# Designing an antibody against a Cucurbita pectinesterase inhibitor

The target is pectinesterase inhibitor 1-like from Cucurbita: MVDLMLHLAHTSVVECRRRVQQLEAEETVNPKLKKRYSECLESTNSSVNAIEVGKQHLAFGGYIVVTIQVIGATNDVDQCLDTFNQPSSLPKNVKNLRDICDIASYVAHTLAGDDY

The starting antibody Fv, numbered sequentially along each chain, is: VH: QVQLVQSGAEVKKPGSSVKVSCKASGGTISKLGISWVRQAPGQGLEWMGWIKLKAGYTNYAQKFQGRVIITADESSNTAYMELNSLKSEDTAVYYCAKLPGGDEEEKEKGSGFAFDIWGQGTMVTVSS VL: DIVLTQTPLSLPVSLGDQASISCRSSQSVLKYDGKYLLHWYLQKPGQSPKLLIYKASERESGVPDRFSGSGSGTDFTLKISRVEAEDLGVYFCSQIDGKLIFTFGAGTKLELK

Modelled complex:
Amino acid sequence: MVDLMLHLAHTSVVECRRRVQQLEAEETVNPKLKKRYSECLESTNSSVNAIEVGKQHLAFGGYIVVTIQVIGATNDVDQCLDTFNQPSSLPKNVKNLRDICDIASYVAHTLAGDDY
Amino acid sequence: QVQLVQSGAEVKKPGSSVKVSCKASGGTISKLGISWVRQAPGQGLEWMGWIKLKAGYTNYAQKFQGRVIITADESSNTAYMELNSLKSEDTAVYYCAKLPGGDEEEKEKGSGFAFDIWGQGTMVTVSS
Amino acid sequence: DIVLTQTPLSLPVSLGDQASISCRSSQSVLKYDGKYLLHWYLQKPGQSPKLLIYKASERESGVPDRFSGSGSGTDFTLKISRVEAEDLGVYFCSQIDGKLIFTFGAGTKLELK
């Protein structure tokens, strides 16, 4: 289950990063909005890295590392959401990414707790 | 209820090594996350590293990387911290501390990564 | 590494006073399930540290309700509504980052005037 959740999370965050990158590049009119996309792009890059590290450690049974990395990825997604603070132009799949990360971190935490 | 009991005080010369033990009771050491934290006289707390043996995980603070070795022995239910190449600045009380685990309340605290049970501390004095 | 800055470093009080201790993080503290992974410990003289507050606001078992924790992001506060003699000692905040590195604040000594 955790392996499937991390795969879905990775696929989702890579797509979110691509979408935010596109929005940032296309924004030539509103410099404040372009800056918000740039900040969100940095957050999604951090999220991709965290999920990739978590996936590497899952192969070795490092559930504590998986848990903290997915928590970090969730925090990165939340930072992107907070940057927009109620704008109508935020990519809709950022919320879906957060939901996937929440499920993955819950499952990984359960596995780590079972090993305590 | 988990308890952590540490080995006794040690006096060491510069350049030597020390190995402090932390014996667990009321829990299985290999299933616990055990951290080592030191406190120099009159100073604050300094995290050194962590082990969870069953997960195959060990992590060290950068300052101690290369000088500290943290291990656990399941047969004696004991964790160990070895610090090499001792200097006078390593004079401190060394604590072991555990993360929560096992029951519902401990799982909640475990997701917080707080240190809920601490050993009594081991004074290590490094002097010539 | 994430630096935790505690203020004040020394807090002289009279018994019955309110006390407020600040912990500021160099980066946003990790949040899980709506709760920040920021913890408070009390170390009384000659004793090991004891967990007081976990996840910013949750009291450890046996901790009196005169202790409360709050905060978000980078700014966290521990409050004692009415200081008692047993509350004297050094308070430390701590956090864990995404690299599984723990750090502590330098401590705040709560002491009698």

Every structure and outcome here is a computed prediction, untested by experiment.

## Around target Ile64 and Ile68

Heavy-chain Tyr57 rests on target Val65, and heavy-chain Phe113 on target Ile64 and Ile68. Could Tyr57→Arg with Phe113→Met cost the binder some grip?

Yes, the predicted grip loosens, and no reliable pose emerges. These aliphatic residues may prefer aromatic partners, though neither change is tested alone.

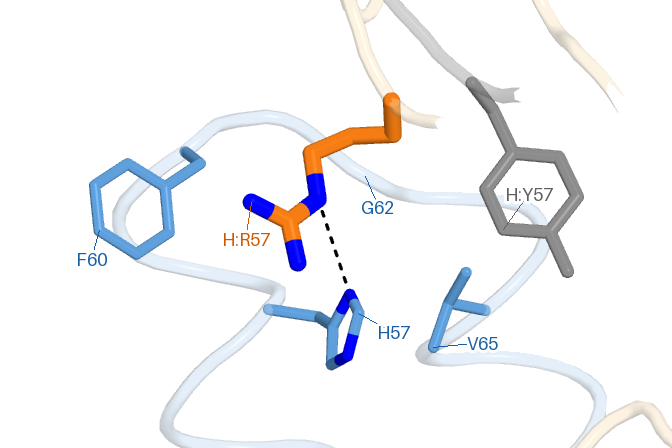
Heavy-chain Tyr57→Arg near target His57, Phe60 and Val65, with the old side chain gray, the new one orange and target residues blue. The close-ups each come from a single predicted structure, whose polar contacts are dashed; the discussion ignores those that don't recur across predictions.

Heavy-chain Lys52 lies against target Ile64, Asp115 and Tyr116. Is the Lys52→Phe candidate a stronger or weaker binder than the template, the best design so far?

Weaker, by prediction, with an uncertain pose. A rigid, nonpolar ring may fit poorly beside target Asp115.

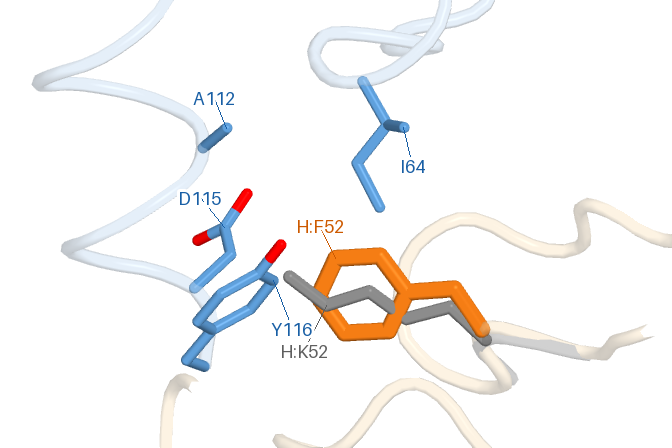
Heavy-chain Lys52→Phe, overlaid on the template's pose, near target Ile64, Asp115 and Tyr116.

Another candidate pairs heavy-chain Lys52→Gly with light-chain Leu30→Arg, replacing a leucine that contacts target Ile68, Ile71 and Asn75. Does binding go up, down or stay flat?

Predicted binding goes down, and the binder cannot be placed with confidence. Glycine removes a side chain and arginine brings charge toward hydrophobic residues, so either could be responsible.

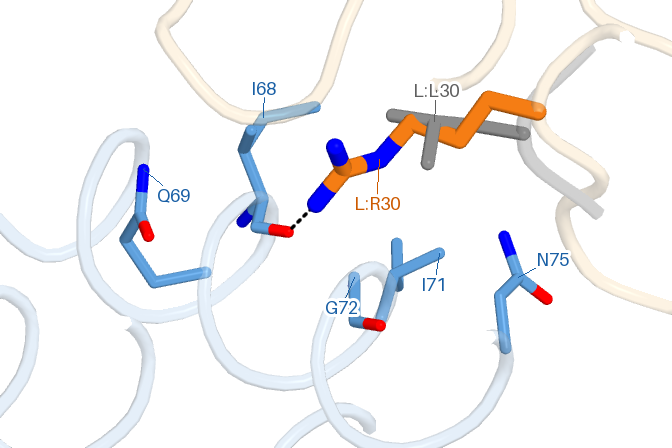
Light-chain Leu30→Arg near target Ile68, Ile71 and Asn75.

Heavy-chain Trp50, in CDR-H2, leans on target Ile64. Could Trp50→Thr loosen the binder's hold?

Yes, the modelled hold loosens and the pose is doubtful. Threonine is probably too small to replace the broad indole ring.

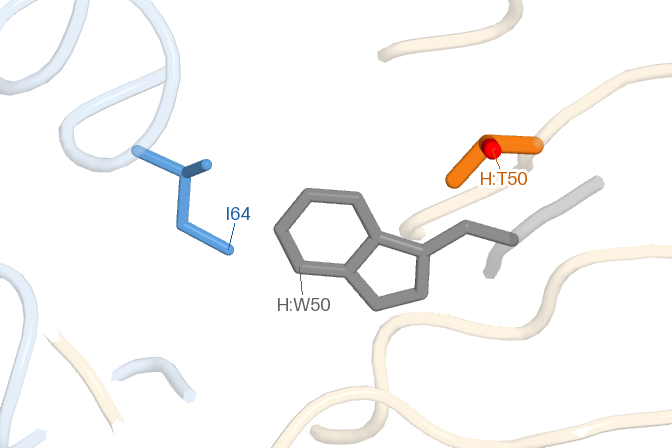
Heavy-chain Trp50→Thr near target Ile64.

Heavy-chain Lys54 forms a salt bridge with target Asp115, which heavy-chain Lys52 also touches. Does Lys52→Tyr with Lys54→His make a stronger or weaker binder?

A weaker one is predicted, with no dependable pose. Bulk at 52 or the loss of charge at 54 could explain it. The starting design remains the template.

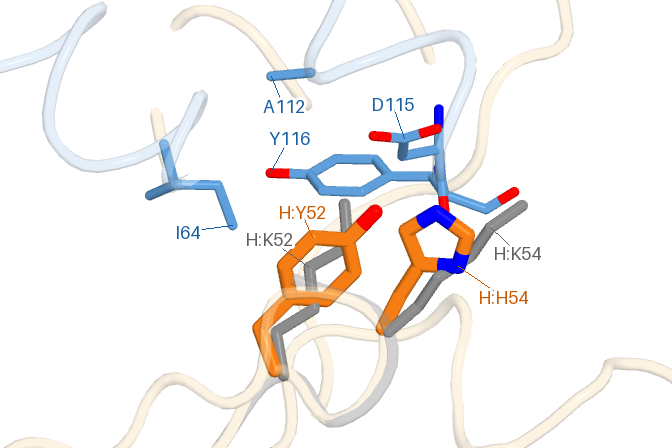
Heavy-chain Lys52→Tyr and Lys54→His, overlaid on the template's pose, near target Ile64, Asp115 and Tyr116.

## The light-chain loops

In CDR-L3, light-chain Gly98 hydrogen-bonds through its backbone to target Gln69, while light-chain Leu100 contacts target Val65 and Ile68. After Gly98→Arg with Leu100→Asp, is binding up, down or flat?

Up, in the prediction, and both changes enter the template. Arg98 keeps the backbone bond, lies on target Gly72, hydrogen-bonds to target Ser46 and forms a salt bridge with target Asp76. Asp100 retains only target Ile68, and light-chain Leu30 loses target Asn75. Arginine's reach to polar partners plausibly helps, but the two changes arrive together.

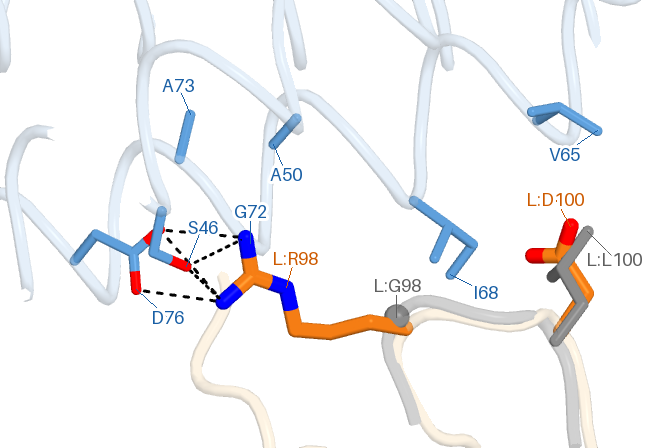
Light-chain Gly98→Arg and Leu100→Asp near target Ser46, Ile68, Gly72 and Asp76.

Could light-chain Arg98→Leu, replacing the partner of target Ser46 and Asp76, cost some grip?

Yes, the predicted grip loosens greatly, leaving no trustworthy pose. Leucine can form neither the salt bridge nor the side-chain hydrogen bond, which suggests that this template depends on them.

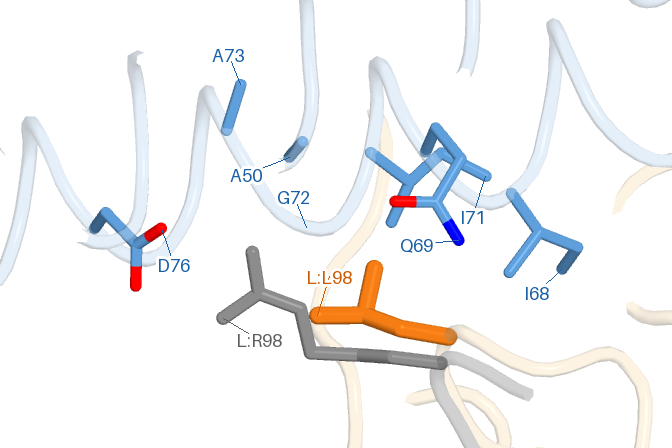
Light-chain Arg98→Leu, overlaid on the template's pose, near target Gln69, Gly72 and Asp76.

Light-chain Lys31, in CDR-L1, makes a backbone hydrogen bond to target Asn75. Is Lys31→Gln stronger or weaker than the template?

Much weaker, as computed, and its placement is uncertain. Glutamine has the same backbone, so that bond does not explain the drop. Lysine's charge may matter near target Asp78.

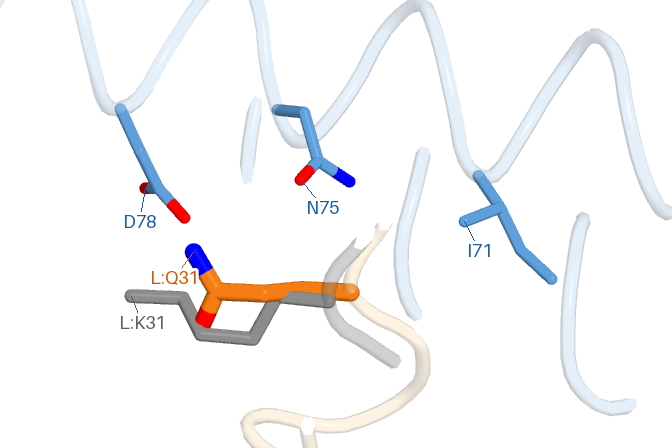
Light-chain Lys31→Gln, overlaid on the template's pose, near target Asn75 and Asp78.

Light-chain Ile96 sits against target Ile68. Does Ile96→Met send binding up, down or nowhere?

Predicted binding goes up, and Met96 is kept. It only grazes target Ile68, and light-chain Arg98 loses its backbone bond to target Gln69. However, light-chain Tyr32 gains a hydrogen bond to target His109, light-chain Leu30 regains target Asn75, and heavy-chain Lys54 reaches target Tyr116. The flexible, unbranched methionine may let neighboring loops settle better.

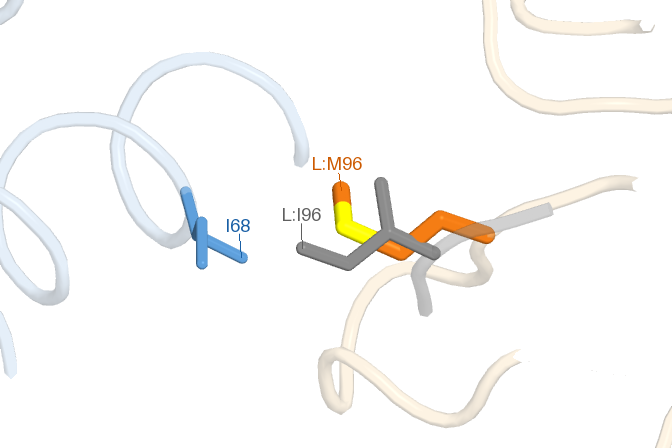
Light-chain Ile96→Met near target Ile68.

## CDR-H3, CDR-L1 and their neighbors

In this template, heavy-chain Ser111 brushes target His109, and heavy-chain Phe113 brushes target Ile71. Could Ser111→Thr with Phe113→Ile weaken the grip?

Yes, the modelled grip loosens sharply. The binder adopts another pose, with Thr111 lacking a lasting contact and Ile113 on target Val65. Two β-branched side chains may reshape CDR-H3, though their effects cannot be separated.

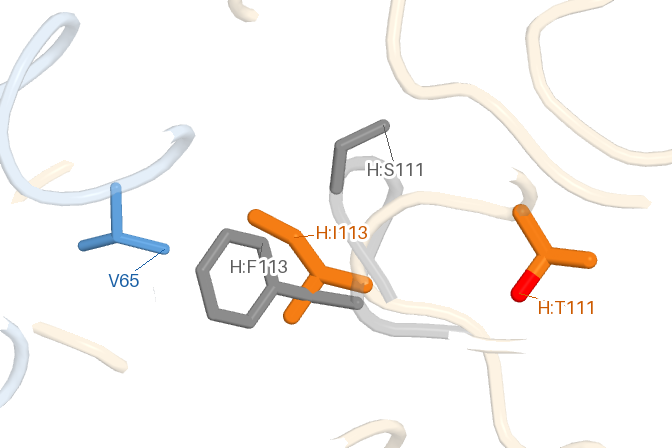
Heavy-chain Phe113→Ile and Ser111→Thr near target Val65, with the old binder overlaid on the new pose.

Light-chain Val29 makes glancing contact with target Asn75. Is Val29→Asn a stronger or weaker binder?

Neither: it is predicted to be about on par, and the template stays. Asn29 touches just as lightly, suggesting a peripheral position. The bond from light-chain Tyr32 to target His109 and the contact of heavy-chain Lys54 with target Tyr116 vanish at little apparent cost.

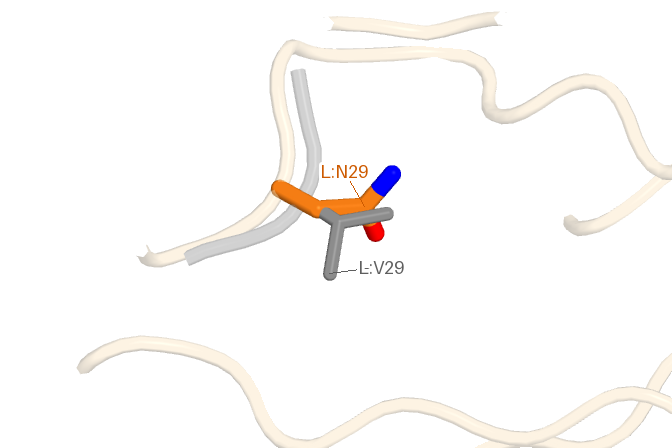
Light-chain Val29→Asn, with no target residue close enough to be drawn.

Heavy-chain Tyr57 now covers target Ile64 and Val65. Light-chain Tyr32 contacts target Ile71, Ser105 and His109, hydrogen-bonding to the Ser105 backbone and to His109. After Tyr57→Phe with Tyr32→Met, is binding up, down or flat?

Far down, by prediction. Phe57 preserves both contacts, whereas Met32 keeps only target Ile71. Light-chain Met96 gains packing on target Ile68, but light-chain Leu30 and heavy-chain Lys54 each lose a partner. Removing Tyr32's ring and hydroxyl is the likelier cause, although it is not isolated.

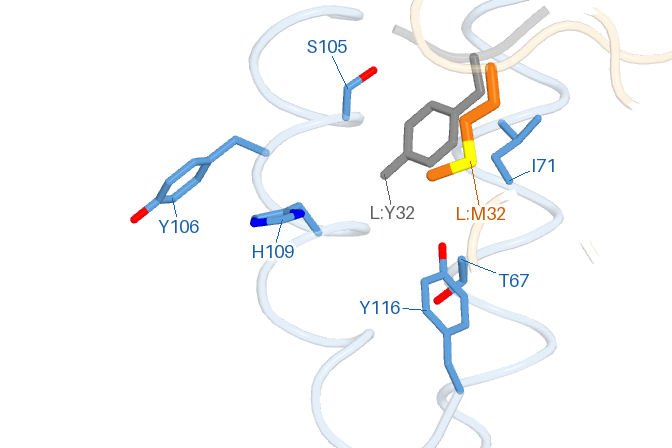
Light-chain Tyr32→Met near target Ile71, Ser105 and His109.

## Across both chains

Heavy-chain Lys52 by now only skims target Ala112. Could Lys52→Asp cost the binder some grip?

No, the predicted grip tightens, and Asp52 joins the template. It lightly touches target Gly62 and Ile64. Heavy-chain Trp50, Tyr57 and Phe113 gain target Val65, His57 and Thr67, respectively. Meanwhile heavy-chain Tyr57 leaves target Ile64, light-chain Asp100 leaves target Ile68, and light-chain Tyr32 loses its bond to target His109.

A short polar side chain may let the nearby rings settle where Phe or Tyr would crowd them. Size alone is a doubtful explanation, since the glycine candidate fared worse, albeit with a second change and an earlier template.

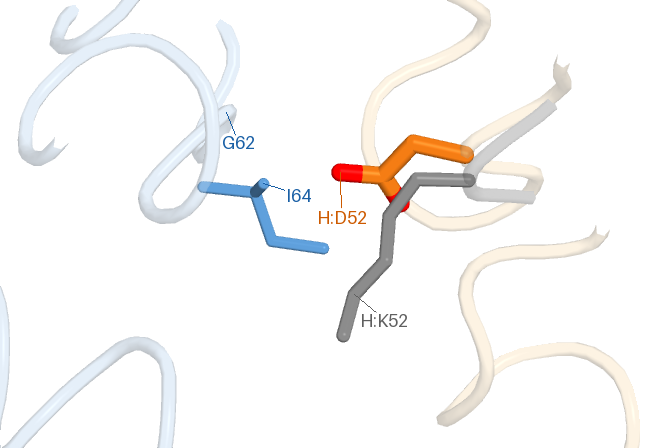
Heavy-chain Lys52→Asp near target Gly62 and Ile64, with the old binder overlaid on the new pose.

Light-chain Tyr32 rests on target Ile71, Ser105 and His109, while light-chain Arg98 engages target Ser46, Gln69, Gly72 and Asp76. Does Tyr32→Asp with Arg98→Leu give a stronger or weaker binder?

A much weaker one is expected. The pose changes, leaving Asp32 without a stable partner and Leu98 on target Phe60. Leu98 alone was already damaging in prediction, so Asp32's share is unknown.

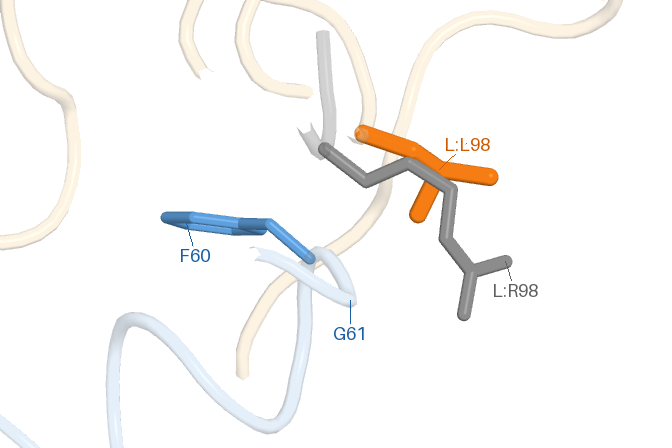
Light-chain Arg98→Leu near target Phe60 and Gly61, with the old binder overlaid on the new pose.

Heavy-chain Gly33, in CDR-H1, and heavy-chain Leu53, in CDR-H2, have no consistent target contact. With Gly33→Ala and Leu53→Pro, is binding up, down or flat?

Computed binding goes up, and both changes are kept. Ala33 just reaches target Ile64, Pro53 makes no lasting contact, and light-chain Tyr32 comes off target His109. These contacts explain little. Both changes restrict backbone motion, so either might steady its loop.

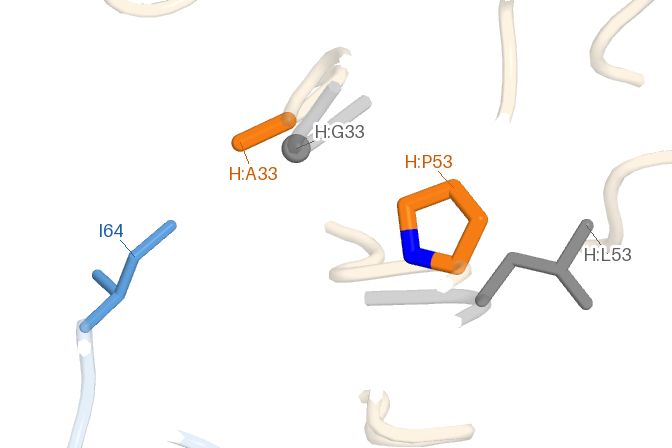
Heavy-chain Gly33→Ala and Leu53→Pro near target Ile64.

## The whole interface

The best design carries heavy-chain Ala33, Asp52 and Pro53 with light-chain Met96, Arg98 and Asp100. It is predicted to bind far better than the start, with a confidently modelled interface.

Its sequence is: VH: QVQLVQSGAEVKKPGSSVKVSCKASGGTISKLAISWVRQAPGQGLEWMGWIDPKAGYTNYAQKFQGRVIITADESSNTAYMELNSLKSEDTAVYYCAKLPGGDEEEKEKGSGFAFDIWGQGTMVTVSS VL: DIVLTQTPLSLPVSLGDQASISCRSSQSVLKYDGKYLLHWYLQKPGQSPKLLIYKASERESGVPDRFSGSGSGTDFTLKISRVEAEDLGVYFCSQMDRKDIFTFGAGTKLELK

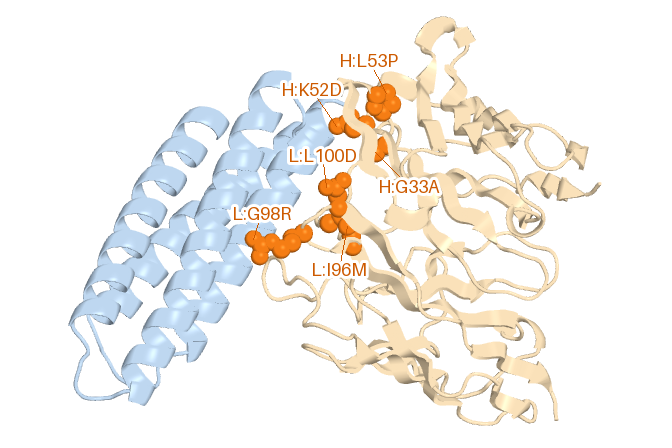
The final complex, with the target pale blue, the binder pale orange and side chains that differ from the start as orange spheres.

The predictions favor large hydrophobic side chains along the target's helical strip of Ile64, Val65, Ile68 and Ile71. Heavy-chain Trp50 and Tyr57 cover the first part, and heavy-chain Phe113 with light-chain Leu30 and Met96 covers the rest. Light-chain Tyr32 extends this surface to target Ser105.

Beside the strip, they favor a long, positive side chain at light-chain 98, where arginine crosses target Gly72 to reach Ser46 and Asp76. They also favor keeping light-chain Lys31, whose backbone binds target Asn75. At the other edge, heavy-chain Lys54 and Lys31 meet target Asp115 and Tyr116, respectively. A short aspartate suits heavy-chain 52 in the later template, and the Ala33 and Pro53 pair is favored nearby.

The clearest changes to avoid, each predicted to weaken binding on its own, are leucine at light-chain 98, glutamine at light-chain 31, threonine at heavy-chain 50 and phenylalanine at heavy-chain 52. Removing the rings of light-chain Tyr32 or heavy-chain Phe113 also looks unfavorable, though that evidence comes only from paired changes.